# Side-chain replacements in a minibinder against a head-tail adaptor protein

The binder covers a surface of the Hyphomicrobiales head-tail adaptor protein that is built mostly from strands, with exposed nonpolar side chains bordered by charged ones. It is an 84-residue minibinder that meets this surface through helices 1 and 3. Nothing here is measured: all structures and effects on binding are computed.

Target sequence: MTHRPLGARRRRLVLELPVDEPDGFGGRLRRYVAGPMLWGSLESLGSAAAPRGGRTDRPGLYRVGLRYRSGVTPAMRLADGPRRFAIRAADDPDGRRRDLVCEVEEVIEEASP

Starting binder sequence: PPPLPVVELLFAGMRAQEAKPAAEGNSTDPEELRRTGERNARETIRWMRREAAGRMSEADFEQAVRVFKMFVALHMDDALDALQ

Structure prediction before any mutation:
Amino acid sequence: MTHRPLGARRRRLVLELPVDEPDGFGGRLRRYVAGPMLWGSLESLGSAAAPRGGRTDRPGLYRVGLRYRSGVTPAMRLADGPRRFAIRAADDPDGRRRDLVCEVEEVIEEASP
Amino acid sequence: PPPLPVVELLFAGMRAQEAKPAAEGNSTDPEELRRTGERNARETIRWMRREAAGRMSEADFEQAVRVFKMFVALHMDDALDALQ
Repeated sequence: MTHRPLGARRRRLVLELPVDEPDGFGGRLRRYVAGPMLWGSLESLGSAAAPRGGRTDRPGLYRVGLRYRSGVTPAMRLADGPRRFAIRAADDPDGRRRDLVCEVEEVIEEASP
Repeated sequence: PPPLPVVELLFAGMRAQEAKPAAEGNSTDPEELRRTGERNARETIRWMRREAAGRMSEADFEQAVRVFKMFVALHMDDALDALQ
């Protein structure tokens, strides 16, 4: 049995916090403000085949490894430079409060026509 | 008075919090850091209430405070990690 070393938290990730503001039409517009920088690992889970042709681009799925902390929720996002990752789940994988593993989906901005 | 966007109040509160001393003296005692951080947060929230009075709905103010508290908690975790 082989396991990966846990020494790969070299990415500077910014935890983004959601803020909802009125949009002037009775609805709300979600904005994100930068919170703290977190050192983390980012591992691709993108073995699921995307449809051919790229026209139905599926967002990449990733696993982010962080030092354990409370307060990370799916309403937040992680930013790695210009790349943004929606948090789908955050979990303490072995219950020992050492690691926080986030399942994230990369946010794909709509392409220009 | 002119309306105050939630993001502007939040940024102002975050800057005010960061400007406060993290501890009395040069203490690195985790209990002192927590106590001072909590006191600073209460003072900042009180100030944010005054700034928002008449310029923001109660719901928007409560959101600003909620996000501010998340910021404070996450910042405290970073400060305590730096002591290791």

Each variant is made from, and compared with, the best design so far, called the working design. All replacements are in the binder.

## 1. L74F

If L74F were made, binding would probably improve. In helix 3, leucine lies against target L15 and P36. The larger ring keeps these contacts and extends across R69, G71, V72 and M76, although wider contact need not be the cause of the gain. L74F is carried forward.

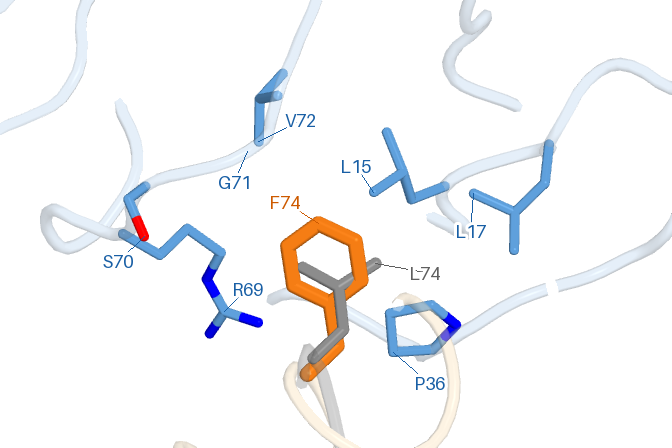
L74F beside target L15, P36, R69 and V72, with the old side chain gray, the new one orange and target residues blue. Dashes in these pictures mark polar contacts in a single prediction; some don't hold up in repeat predictions, and the text doesn't count them.

## 2. V7K, F74Y and D78L

If V7K, F74Y and D78L are introduced, the predicted result is severe impairment. The model cannot place this variant reliably. The replacements put charge or polarity into nonpolar contacts and remove the salt bridges from binder D78 to target R67 and R69, but their effects cannot be separated here.

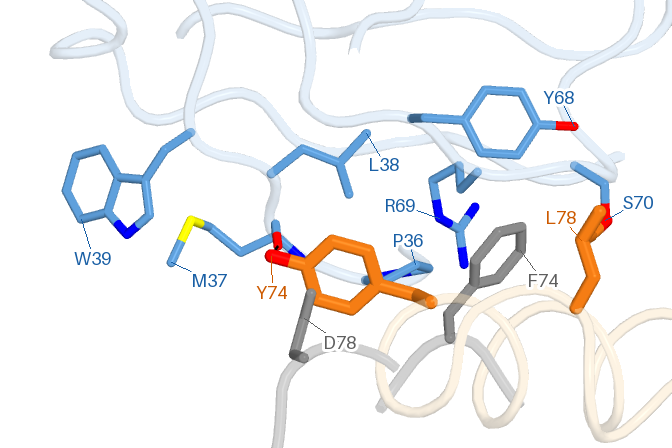
F74Y and D78L near target P36, W39, Y68 and R69.

## 3. P5A, A22E and D81E

Against the working design, P5A, A22E and D81E are predicted to give a much poorer binder. Beforehand, binder P5 only grazes target E21, binder A22 has no stable partner, and binder D81 pairs with target R67. No dependable pose remains to show which replacement matters.

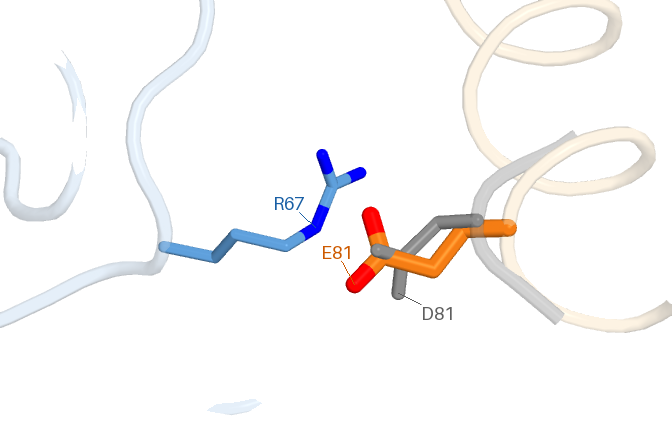
D81E beside target R67, with the variant laid onto the working design's pose.

## 4. F74M

With F74M, binding would probably stay about the same. Methionine retains target L15, P36, G71 and M76 while giving up R69 and V72, which suggests that a flexible nonpolar chain can stand in for the ring. The working design keeps F74.

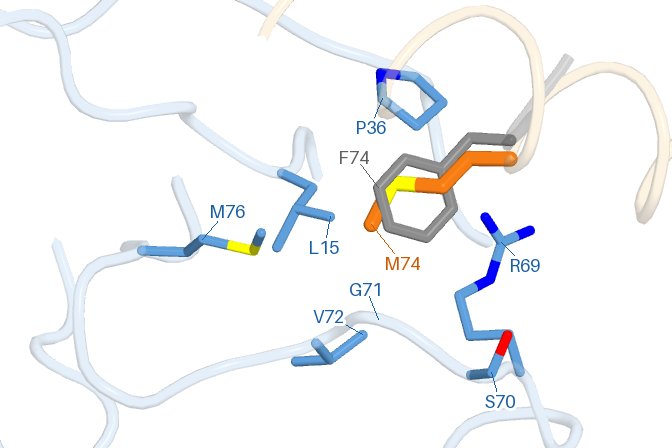
F74M among target L15, P36, G71 and M76.

## 5. V7K

If V7K is introduced alone, impaired binding is expected. In helix 1, valine rests against target V19, R31 and V33. Lysine keeps V33 and the backbone hydrogen bond to target E21 but loses the rest. A long, positive side chain probably suits this spot beside an arginine less well.

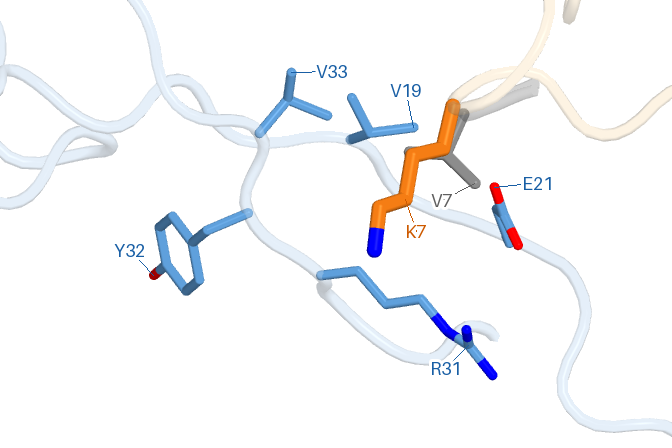
V7K near target V19, E21, R31 and V33.

## 6. P5I

Relative to the working design, P5I is predicted to make a far poorer binder. The variant has no reliable pose, which the loop proline's marginal contact with target E21 does not explain. Proline's rigidity may help position the start of helix 1.

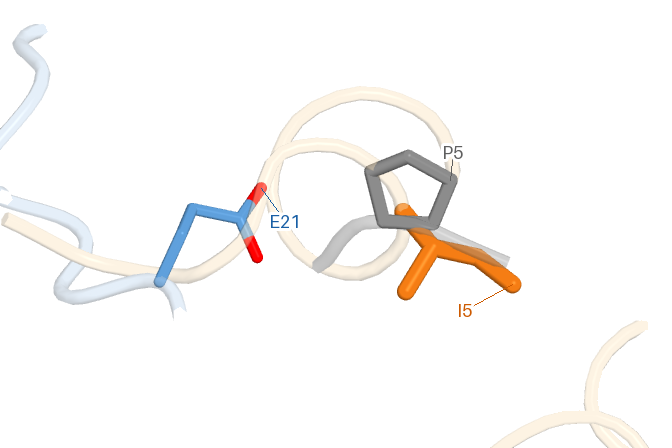
P5I beside target E21, with the variant laid onto the working design's pose.

## 7. F74I

If F74I were made, binding would probably be little affected. Isoleucine retains only target P36, which binder F71 now also touches. Since so much contact can go without a clear cost, breadth of contact does not explain phenylalanine's advantage over leucine. F74 stays.

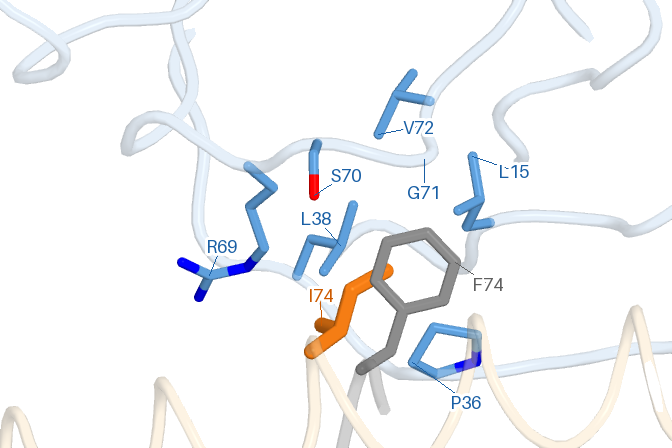
F74I near target L15, P36, R69 and V72.

## 8. P5V, V6N and D81Q

If P5V, V6N and D81Q are introduced, the forecast is a large loss of binding. The variant cannot be placed with confidence. It lacks the proline, puts a polar amide where valine meets target V19 and E21, and removes the charge paired with target R67. Any of these could contribute.

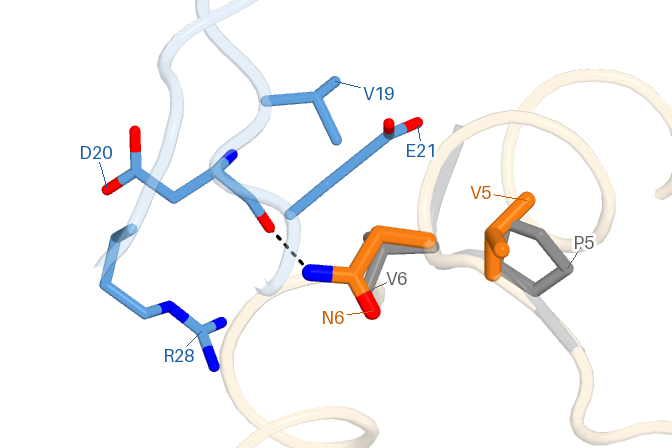
V6N and P5V near target V19, D20, E21 and R28.

## 9. V6M

Against the working design, V6M is predicted to yield a much weaker binder. Valine sits against target V19 and E21, with a backbone hydrogen bond to E21, whereas methionine gives no trustworthy pose. So close an approach may require a compact, branched side chain.

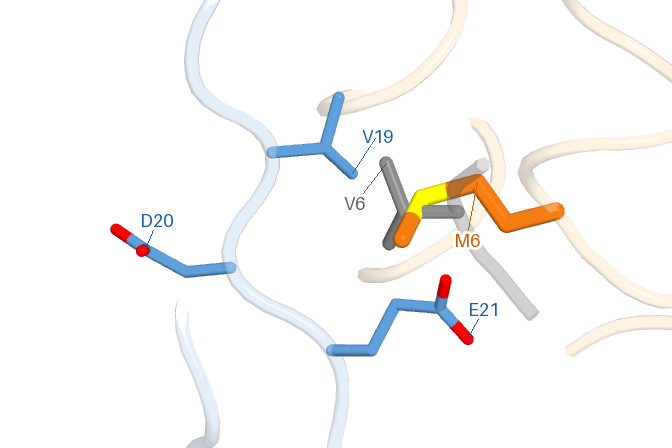
V6M beside target V19, D20 and E21.

## 10. F71I

If F71I were made, binding would probably improve greatly. The helix 3 phenylalanine only brushes target L17, while isoleucine settles against it, suggesting that the smaller, branched shape fits the strand better. Binder D81 loses its packing against target R67 but keeps the salt bridge. F71I joins L74F in the working design.

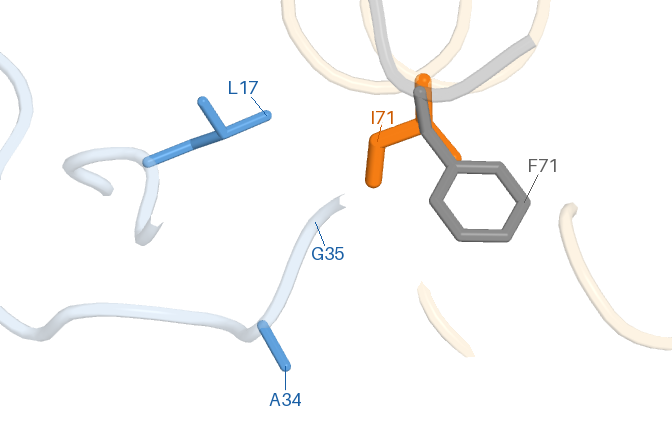
F71I near target L17, A34 and G35.

## 11. D60E

If D60E is introduced, the modelled verdict is severe impairment. The helix 3 aspartate forms a salt bridge with target R28, but glutamate lies against target P22 instead. The charge is unchanged, so the extra methylene probably carries the carboxylate out of position.

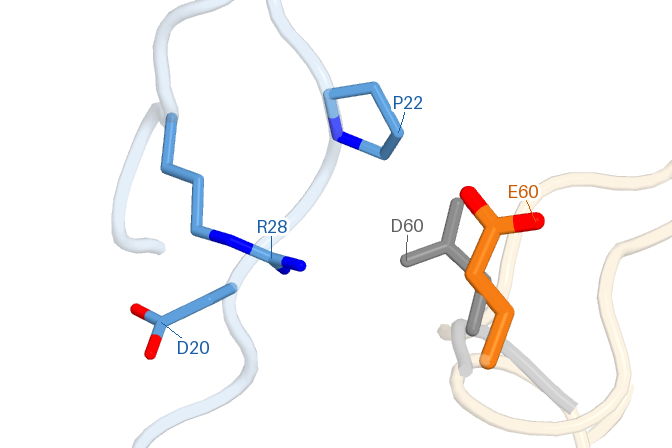
D60E near target D20, P22 and R28.

## 12. Q63Y

Compared with the working design, Q63Y is predicted to leave a far poorer binder. In helix 3, glutamine touches target V19 and hydrogen-bonds to the backbone of target D20. The variant has no reliable placement, perhaps because a bulky ring cannot reproduce that bond in the same space.

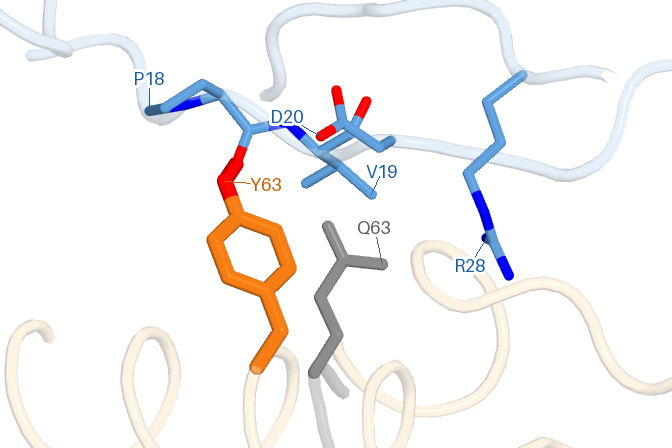
Q63Y near target P18, V19, D20 and R28.

## 13. D81R

With D81R, binding would probably be essentially unchanged. Arginine gives up the salt bridge to target R67 and sits near the like charges of R67 and R69. A new hydrogen bond to the backbone of target Y68 may compensate, or the bridge may matter little. D81 is retained.

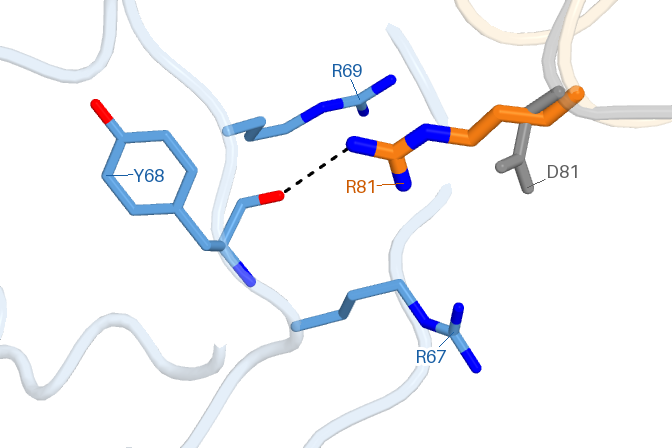
D81R beside target R67, Y68 and R69.

## 14. L10W

If L10W is introduced, the expected result is weaker binding. Both side chains reach target V33 from helix 1. Elsewhere, binder F11 loses V33 and binder I71 gains target G35. These shifts do not clearly explain the result, though the indole may be too bulky.

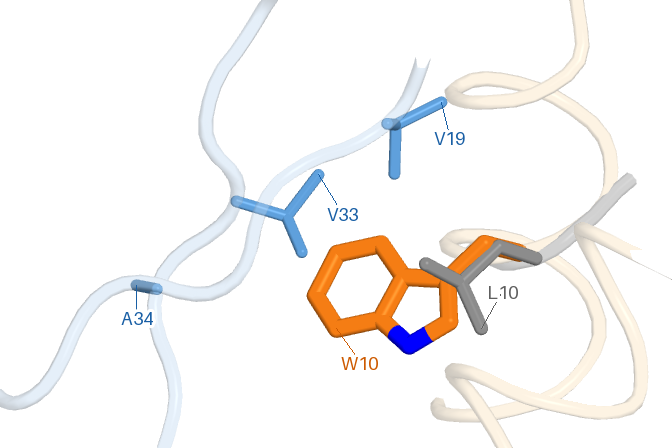
L10W near target V19, V33 and A34.

## 15. L10V

Against the working design, L10V is predicted to give a better binder. Valine still meets target V33, and binder F74 picks up contact with target M76. Binder F11 loses V33 just as it does with tryptophan, so that loss cannot distinguish the outcomes. A smaller side chain may seat helix 1 more comfortably. L10V is carried forward.

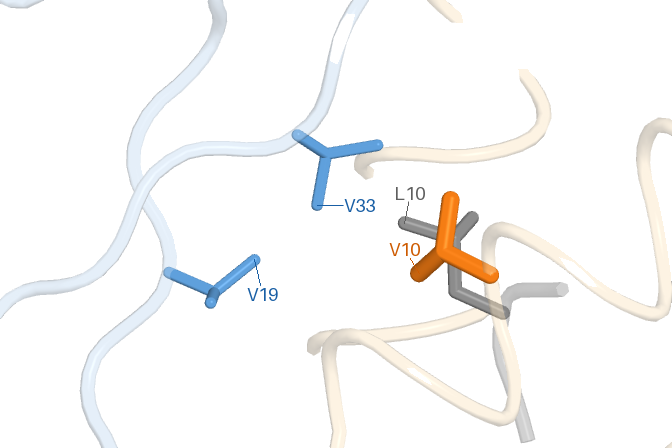
L10V beside target V19 and V33.

## 16. V6I, F11E and F74M

If V6I, F11E and F74M were made together, binding would probably improve. Binder I6 preserves valine's contacts, and E11 skims target V33 where phenylalanine has no steady partner. Binder M74 keeps target L15 and P36, gains L17, and lets go of R69, G71, V72 and M76. Binder I71 adds target V33, while binder D81 loses its salt bridge.

No single replacement can be credited, and F74M alone is neutral in an earlier background. All three are carried forward.

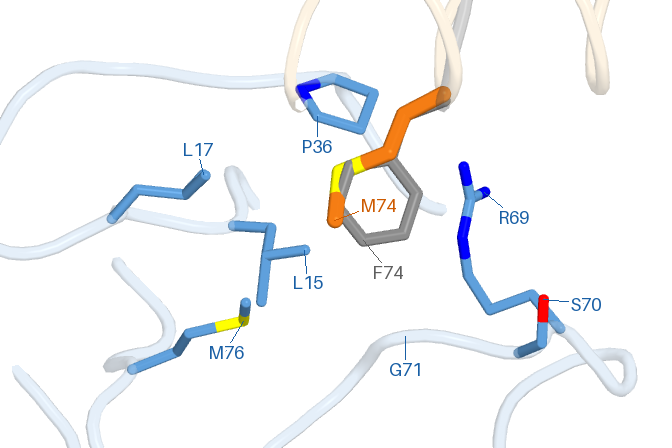
F74M among target L15, L17, P36 and M76.

## 17. M70Y

If M70Y is introduced, the prediction is no appreciable change in binding. Tyrosine keeps this helix 3 position against target L17, adds G71 and M76, and hydrogen-bonds to the G71 backbone. Binder M74 also gains a backbone hydrogen bond to target R69. The contacts do not explain why no benefit follows, and M70 stays.

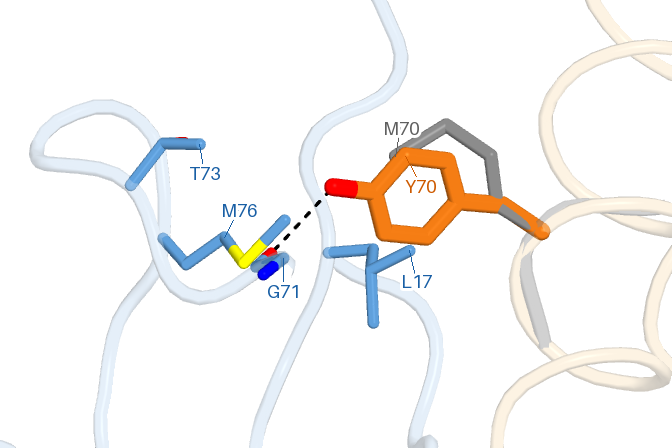
M70Y near target L17, G71, T73 and M76.

## The final design and what the target favors

Variant 16 is the best design overall. It differs from the start by V6I, L10V, F11E, F71I and L74M, and is predicted to bind far better, with a confidently modelled interface.

Final binder sequence: PPPLPIVELVEAGMRAQEAKPAAEGNSTDPEELRRTGERNARETIRWMRREAAGRMSEADFEQAVRVFKMIVAMHMDDALDALQ

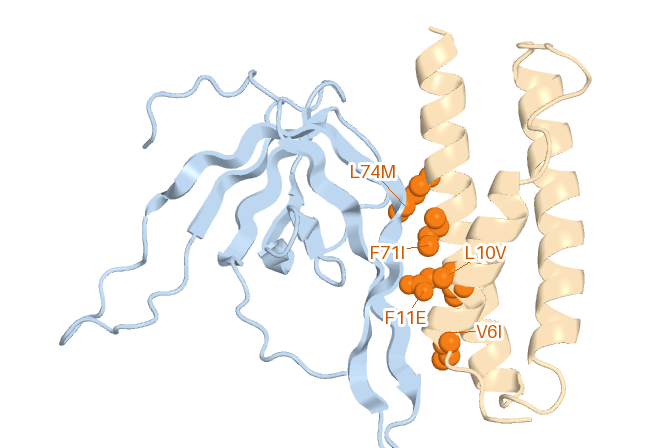
The final complex, with the target pale blue, the binder pale orange and side chains that differ from the start as orange spheres.

The predictions favor compact nonpolar side chains against the target's strands. In helix 1, these are valine or isoleucine at position 6 and valine at 7 and 10, covering target V19 and V33, with backbone hydrogen bonds from 6 and 7 to target E21. In helix 3, binder V67, M70 and I71 gather around target L17, and isoleucine at 71 gives the clearest single gain. Position 74, over target P36, accepts phenylalanine, methionine or isoleucine.

Around this patch, the predictions favor aspartate at binder position 60 for target R28, glutamine at 63 for the target D20 backbone, and proline at 5. Binder D78 pairs with target R69 but is never varied alone, while the salt bridge from binder D81 appears dispensable. The models disfavor isoleucine at 5, methionine at 6, lysine at 7, glutamate at 60, and the aromatic side chains examined at 10, 63 and 71.